# Reading side-chain replacements in a nanobody aimed at a DNA ligase BRCT domain

The target is the BRCT domain of DNA ligase from Dehalococcoides mccartyi.

Target sequence: NKNMPFSGMEFVVTGKLESFSREEAQEKIRSLGGTAKDNVTKATNYLVVGADAGSKLTKARSMGVKELSEREFINMLEQS

Starting nanobody, numbered sequentially along the chain: QVQLQESGGGLVQAGGSLRVSCAASGRTSGRLDMAWFRQAPGKEREFLAAMKIGGRTLYGDSVRGRFTISRDYAKNSVDLQLDGLRPEDTAVYYCAADDRYTRDVSESVYEYWGQGTQVTVSS

Co-folded model of the target and the binder:
């Protein structure tokens, strides 16, 4: 558990990604030990931001949640 | 908003070993890519080693085989074991960090820097 790359990290995916469906991105997060949720909270570590992101982006900014572009998310997956 | 603090520097005889540590603190919602650099007087800052978020390691050519980087996820720290030290390893050793997760390890990639810890190797 604590040895997995994303263990203890919580993600929310919003908007449309070019390389993944939302479900595919969530499955990849979980396979690396992370948690994928539908809603941004104070516990959220990362918001993965695709095209046409909506109110989740506004909420993440108000809470100071780290935003990842799709390229940054892919980079993160490749370095795991 | 991220602060890095190095420790473990000091004076050691040639052939000896030291372990330098870097602790990250401050406001971050995620984990950091972390790296070690050094700078000797009158020289440019030199890349030594990097630990990427998923555990991948990279080493500079001058230190490959002698220095070993490791991460302790529970302590949120990254250590550099310095073995086989030589007088030319004398330098200030800097911890650096970034949260954009690029493959690049050049100095310009890293947004956060510690103040450095002095390592002095006597002959």
């Amino acid at each position: 558990n604590k040895n997995m790359p994303f263990s203890g990290m919580e993600f929310v995916v919003t908007g449309k990604l070019e390389s993944f469906s939302r479900e595919e991105a969530q499955e990849k997060i979980r396979s690396l030990g992370g948690t994928a949720k539908d809603n941004v909270t104070k516990a959220t570590n990362y918001l993965v931001v695709g095209a046409d992101a909506g109110s989740k982006l506004t909420k993440a900014r108000s809470m100071g949640v780290k935003e990842l572009s799709e390229r940054e998310f892919i980079n993160m997956l490749e370095q795991s | 908003q991220v602060q890095l603090q190095e420790s473990g520097g000091g004076l050691v005889q040639a052939g000896g070993s030291l372990r330098v540590s870097c602790a990250a603190s401050g406001r971050t919602s995620g984990r950091l890519d972390m790296a070690w650099f050094r700078q000797a007087p009158g020289k440019e800052r030199e890349f030594l080693a990097a630990m990427k978020i998923g555990g991948r390691t990279l080493y500079g050519d001058s230190v490959r085989g002698r220095f070993t980087i490791s991460r302790d996820y529970a302590k949120n720290s990254v250590d550099l074991q310095l073995d086989g030290l030589r007088p030319e390893d004398t330098a200030v050793y800097y911890c650096a960090a970034d949260d954009r997760y690029t493959r690049d390890v050049s100095e310009s990639v890293y947004e956060y820097w510690g103040q450095g810890t002095q390592v002095t190797v006597s002959s």

Nothing here has been assayed, so every structure and every effect on binding is a model's prediction.

## 1. Lys52Tyr

Each candidate is compared with the template, the best design so far, which at first is the starting nanobody. Here the replacement is Lys52Tyr in CDR2, where the lysine packs against the target's Gln79.

Against the template, Lys52Tyr likely loses on binding by a wide margin. The candidate has no reliable pose, so the cause is a guess: a rigid ring may not fit where a flexible chain does. Lys52 stays.

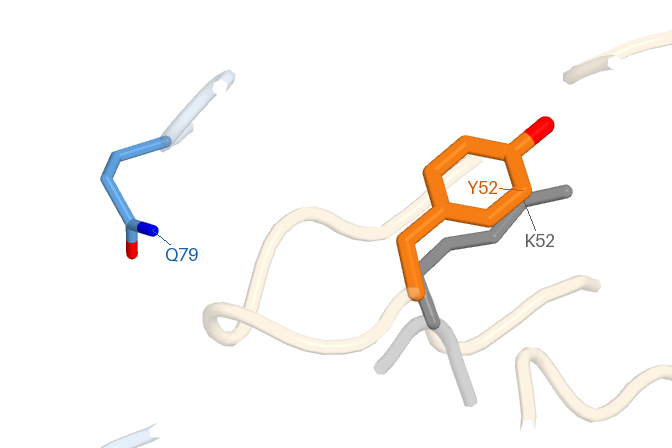
Lys52Tyr beside the target's Gln79, with the old side chain in gray, the new one in orange and target residues in blue. Throughout, dashed lines are the polar contacts of just the one model drawn; some don't hold up in repeat predictions, and the text doesn't count them.

## 2. Ile53Tyr and Asp99Ser

Ile53 in CDR2 rests on the target's Met9 and Met76, while Asp99 in CDR3 packs and forms a salt bridge with the target's Lys66.

Consider Ile53Tyr with Asp99Ser, a pair that tends to worsen predicted binding greatly. No trustworthy pose emerges. Tyrosine may crowd the methionines, and serine cannot form a salt bridge, but the two effects cannot be separated. Neither replacement is kept.

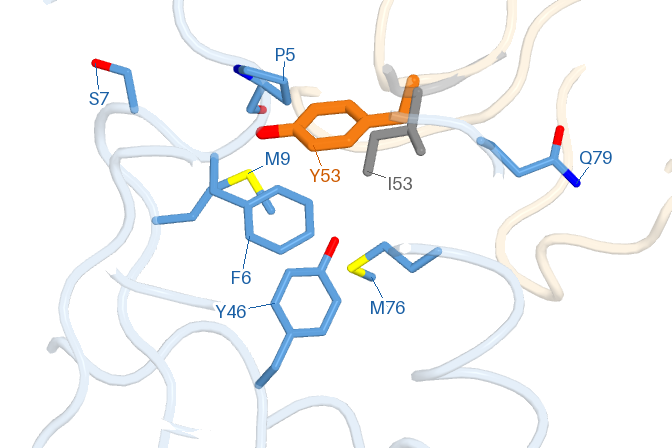
Ile53Tyr, laid onto the template's pose, among target residues including Phe6, Met9, Tyr46 and Met76.

## 3. Thr28Ile

Thr28 lies in CDR1 and has no lasting contact with the target.

As far as predicted binding goes, Thr28Ile is strongly detrimental. The model cannot place this candidate with confidence, and the contacts offer no explanation. Possibly the threonine helps shape its loop, and it stays.

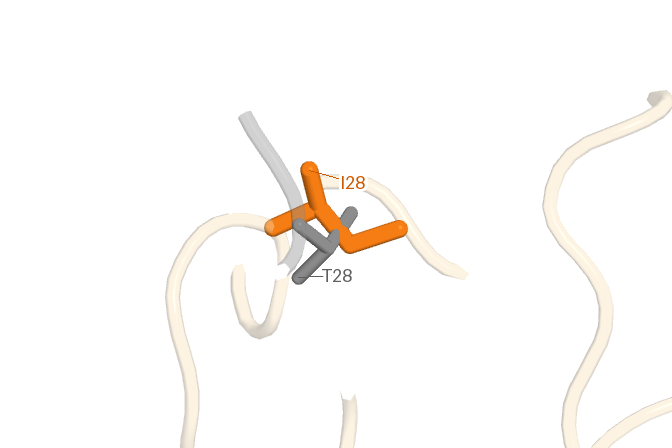
Thr28Ile, with no target residue near enough to be drawn.

## 4. Asp99Glu

This replacement keeps the negative charge that pairs with the target's Lys66 but lengthens the side chain by one methylene.

Following Asp99Glu, the target is expected to be bound less well than by the template. The pose becomes uncertain. Charge alone seems insufficient, perhaps because the shorter aspartate sets the spacing to the lysine. Asp99 is retained.

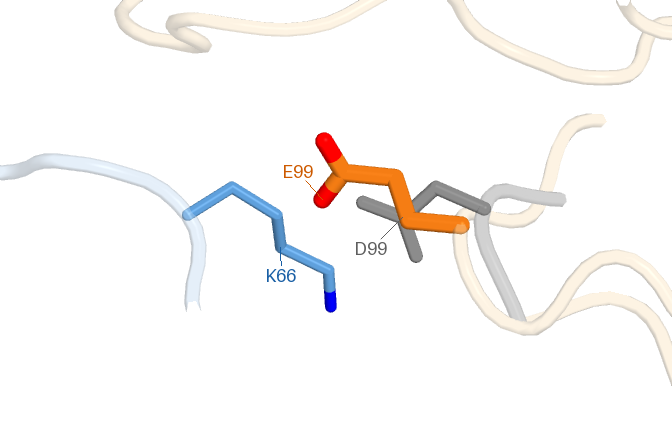
Asp99Glu next to the target's Lys66.

## 5. Gly54Leu

Gly54 in CDR2 has no side chain and only grazes the target's Pro5, Gln79 and Ser80.

When introduced into this binder, Gly54Leu improves predicted binding. The leucine packs against the target's Pro5, Phe6, Leu32, Leu77 and Ser80. Nearby, the binder's Arg56 gains a backbone-to-backbone hydrogen bond with Gln79 and packs on Gln79 and Ser80, although the binder's Ser29 loses its bonds to the backbone of the target's Asn45 and Lys66.

The likely reason is that leucine buries a largely nonpolar patch that glycine leaves unfilled. This candidate becomes the template.

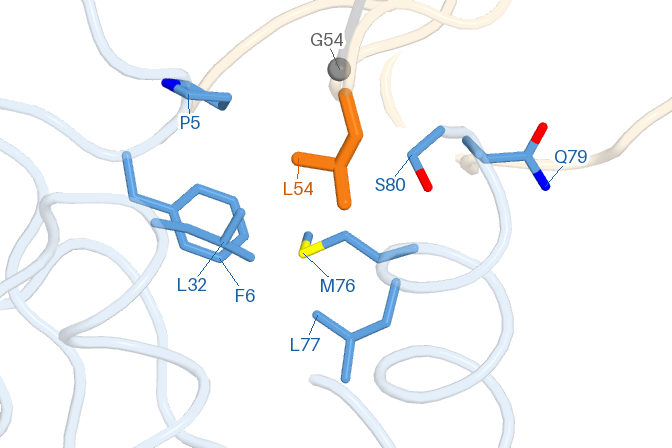
Gly54Leu among target residues including Pro5, Phe6, Leu32, Leu77 and Ser80.

## 6. Leu54Lys

Now lysine replaces the leucine that lies against the target's Pro5, Phe6, Leu32, Leu77 and Ser80.

With Leu54Lys in place, the binder is predicted to underperform the template badly. No dependable pose is found. Burying a charged amine among greasy side chains is costly, which probably accounts for the result. Leu54 stays.

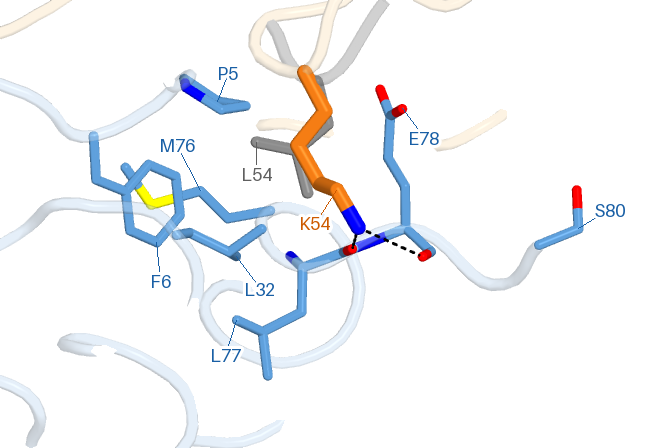
Leu54Lys with target residues including Pro5, Phe6, Leu32, Met76 and Leu77.

## 7. Arg31Phe

Arg31 in CDR1 hydrogen-bonds to the backbone of the target's Pro5 and Ser7, packs on Met9, and bonds to Tyr46 through its own backbone.

Against the template, Arg31Phe likely loses on binding. The phenylalanine merely brushes Met9. Other contacts shift too: the binder's Ile53 picks up the target's Pro5, for example, while Leu54 loses the target's Phe6. A phenyl ring cannot donate the hydrogen bonds that arginine offers to backbone carbonyls, and the new packing apparently does not compensate. Arg31 is kept.

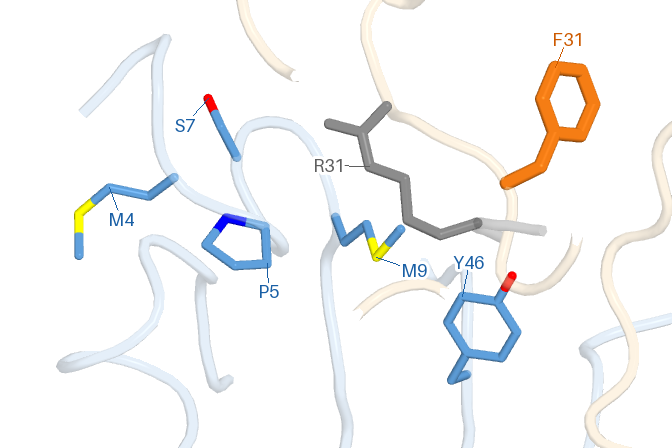
Arg31Phe near the target's Met4, Pro5, Ser7, Met9 and Tyr46.

## 8. Gly30His and Gly55Pro

Gly30 in CDR1 sits at the fringe of the target's Met9 and Tyr46, and Gly55 in CDR2 just reaches the target's Gln79.

Consider Gly30His with Gly55Pro, which together tend to worsen computed binding sharply. The complex has no convincing pose. Histidine adds bulk and proline restricts the backbone, so either could disturb a loop that depends on glycine. Both glycines remain.

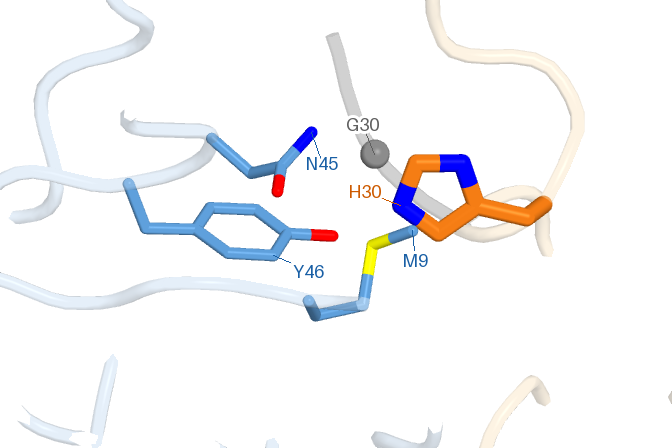
Gly30His, laid onto the template's pose, near the target's Met9, Asn45 and Tyr46.

## 9. Arg56Tyr

Arg56 in CDR2 hydrogen-bonds to the target's Gln79 through both backbone and side chain, and packs on Gln79 and Ser80.

As far as modelled binding goes, Arg56Tyr is about neutral. The tyrosine still packs on Gln79 and bonds to it through the backbone, but the side-chain bond and the Ser80 contact disappear. Small gains elsewhere, such as the binder's Tyr101 reaching the target's Asn75, may offset the losses. A positive charge seems dispensable here, but with no gain the template keeps Arg56.

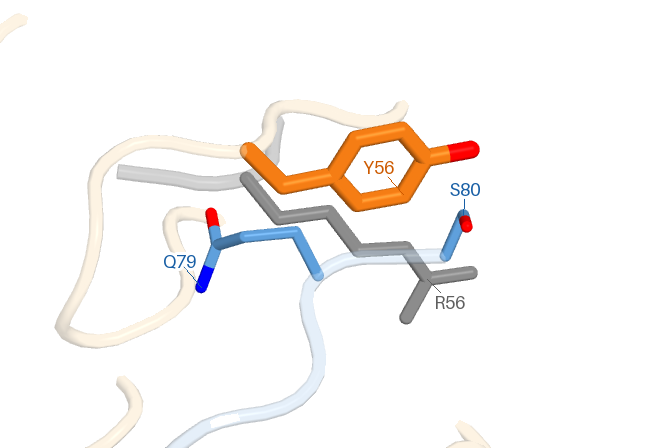
Arg56Tyr beside the target's Gln79 and Ser80.

## 10. Tyr101Phe

Tyr101 in CDR3 hydrogen-bonds to the target's Tyr46 and packs against Tyr46, Lys66, Leu68 and Met76. The replacement removes only its hydroxyl.

Following Tyr101Phe, the target is predicted to be bound about as well as by the template. The hydrogen bond and the Lys66 contact go, but the ring still lies on Tyr46, Leu68 and Met76 and now meets Asn75. Ring packing therefore appears to matter more than the hydroxyl. The template keeps Tyr101.

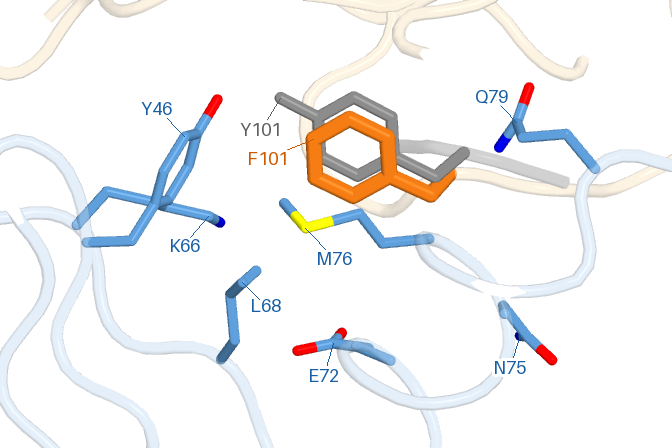
Tyr101Phe among target residues including Tyr46, Lys66, Leu68, Asn75 and Met76.

## 11. Arg31Ser

A small polar residue replaces the arginine that reaches the target's Pro5 and Ser7 backbone and touches Met9 and Tyr46.

When introduced into this binder, Arg31Ser severely impairs predicted binding. The model settles on no firm pose. Serine can donate a hydrogen bond but is probably too short to reach that backbone or cover Met9. Taken with the phenylalanine result, this suggests a need for both length and donors, and Arg31 stays.

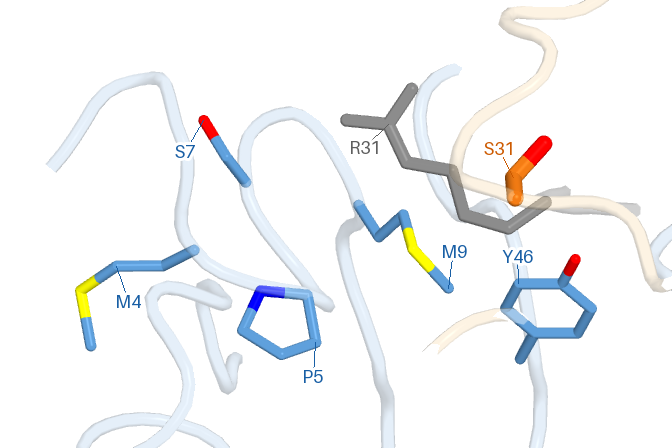
Arg31Ser near the target's Met4, Pro5, Ser7, Met9 and Tyr46.

## 12. Ile53Val and Asp104Glu

In the current template, Ile53 packs on the target's Met76, while Asp104 in CDR3 makes no persistent target contact.

With Ile53Val and Asp104Glu in place, the binder is expected to outperform the template. Val53 only skims the target's Pro5, Phe6 and Met76, and Glu104 likewise holds no steady contact, though the binder's Arg103 now packs on the target's Gln79.

These contacts do not readily explain the gain. A smaller neighbor might help Leu54 seat itself, or Glu104 might adjust CDR3, but neither replacement is tested alone. Both enter the template.

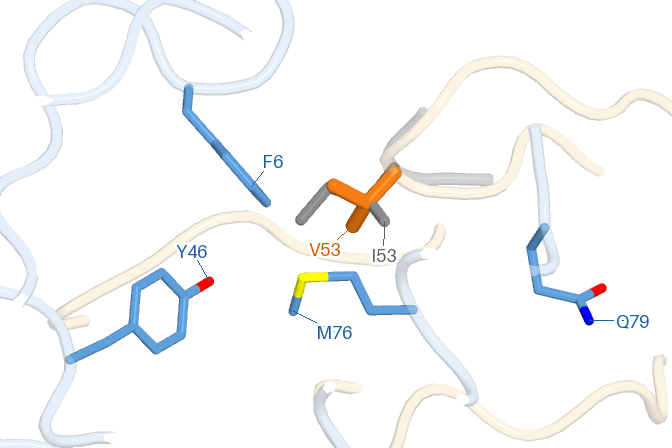
Ile53Val with the target's Phe6, Tyr46, Met76 and Gln79.

## 13. Arg56Lys

Lysine preserves the charge of Arg56, which still bonds to the target's Gln79 by backbone and side chain and packs on Gln79 and Ser80.

Against the template, Arg56Lys likely loses on binding. The backbone bond and packing survive, but the side-chain bond goes, as does the packing of the binder's Arg103 on Gln79. Tyrosine lost that same side-chain bond and tied with an earlier template, so the bond is unlikely to be the whole story. Perhaps a flat group, whether guanidinium or ring, sits better against Gln79. Arg56 remains.

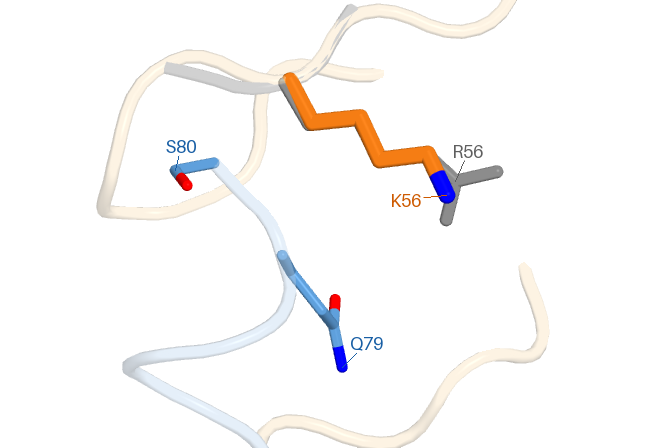
Arg56Lys beside the target's Gln79 and Ser80.

## 14. Leu54Gly and Glu111Ala

Leu54 now packs on the target's Pro5, Phe6, Leu32, Met76, Leu77 and Ser80. Glu111 in CDR3 has no regular partner on the target.

Consider Leu54Gly with Glu111Ala, a combination that tends to worsen modelled binding. Gly54 makes only glancing contacts, and Ala111 makes no steady ones. The binder's Arg56 leaves the target's Ser80, and framework residues Tyr73 and Ala74 lose their backbone bonds to the target's Asn3. The emptied patch is the natural suspect, though this pair cannot establish that. The template is unchanged.

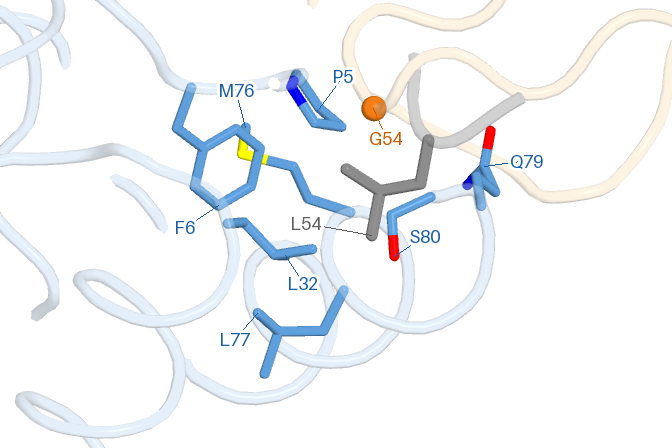
Leu54Gly among target residues including Pro5, Phe6, Leu32, Met76 and Leu77.

## 15. Gly30Asn and Leu54Gly

The same removal of leucine from the nonpolar patch is paired with a replacement at Gly30, which lightly touches the target's Met9 and Tyr46.

As far as predicted binding goes, this pair is highly detrimental. Asn30 packs on the target's Tyr46 and Lys66, while Gly54 scarcely meets Pro5, Gln79 and Ser80. The binder's Arg56 again loses the target's Ser80, and its Tyr73 loses the target's Asn3. The added CDR1 packing evidently does not rescue the design, and neither replacement is adopted.

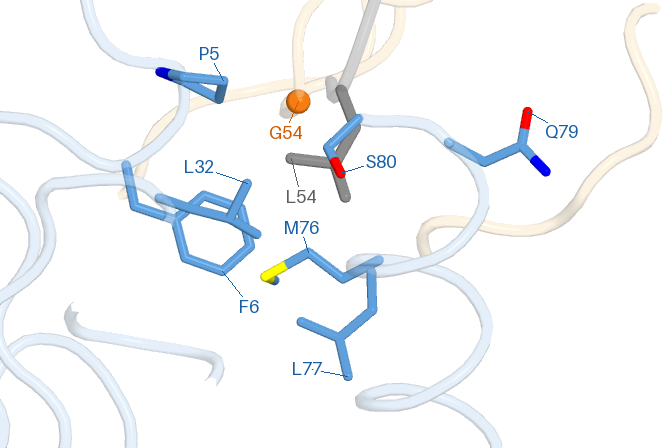
Leu54Gly, from the candidate that also carries Gly30Asn, near the target's Pro5, Phe6, Leu32 and Leu77.

## 16. Leu54Gly

Here Leu54Gly comes alone, removing the side chain that spans the target's Pro5, Phe6, Leu32, Met76, Leu77 and Ser80.

Following Leu54Gly, the target is expected to be bound worse than by the template. Glycine only grazes Pro5 and Ser80. The binder's Val53 gains the target's Met9, but the contacts of Arg56 with Ser80 and of Tyr73 with Asn3 are lost again.

This isolates the value of the leucine, which stays. By comparison, Glu111Ala seems to add little harm, whereas Gly30Asn probably deepens the loss, perhaps by straining CDR1.

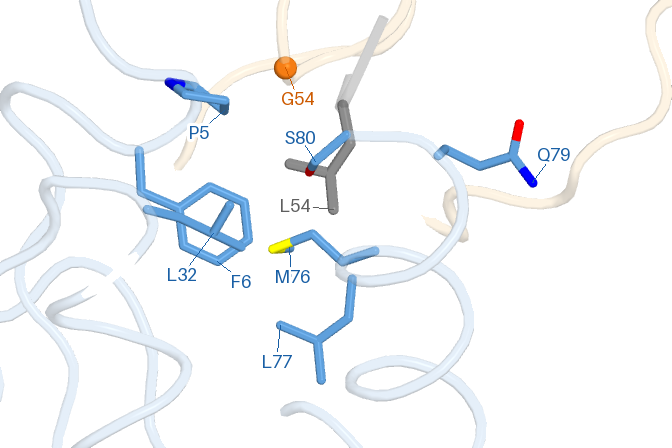
Leu54Gly with target residues including Pro5, Phe6, Leu32, Met76, Leu77 and Ser80.

## The resulting design

The best design is candidate 12, carrying Ile53Val, Gly54Leu and Asp104Glu. It is predicted to bind far better than the starting nanobody, with moderate confidence in the modelled interface.

Final sequence: QVQLQESGGGLVQAGGSLRVSCAASGRTSGRLDMAWFRQAPGKEREFLAAMKVLGRTLYGDSVRGRFTISRDYAKNSVDLQLDGLRPEDTAVYYCAADDRYTREVSESVYEYWGQGTQVTVSS

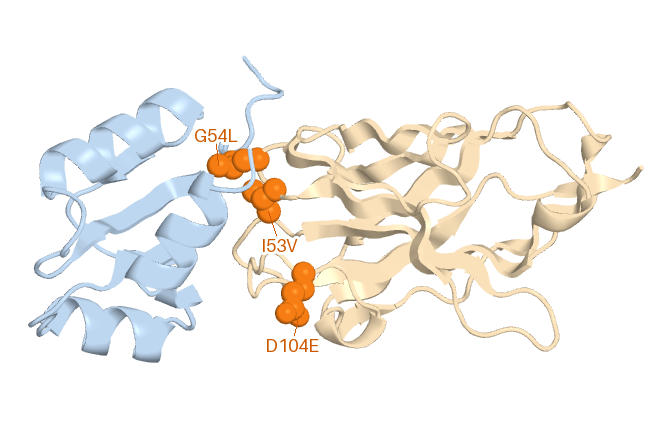
The whole final complex, with the target in pale blue, the binder in pale orange and side chains that differ from the start as orange spheres.

## What this target wants from a binder

The predictions favor a nonpolar side chain, here leucine, at binder position 54, filling the patch around the target's Pro5, Phe6, Leu32, Met76 and Leu77. They also favor arginine at 31 to reach the target's Pro5 and Ser7 backbone, aspartate at 99 opposite the target's Lys66, and an aromatic ring at 101 against the target's Leu68 and Met76, with the hydroxyl optional.

Around the target's Gln79, they favor lysine over tyrosine at binder position 52, and arginine or tyrosine over lysine at 56. Val53 and Glu104 are supported only as a pair. The modelled interface also includes the binder's Ser29 on the target's Asn45, Arg100 in a salt bridge with the target's Glu72, and framework residues 72 to 74 on the target's Asn3, though none of these binder positions is varied.

The predictions argue against lysine or glycine at 54, phenylalanine or serine at 31, and glutamate at 99. They also advise caution with the binder's Thr28 and, less certainly, Gly30 and Gly55, since a residue that hardly touches the target may still help hold a binding loop in shape.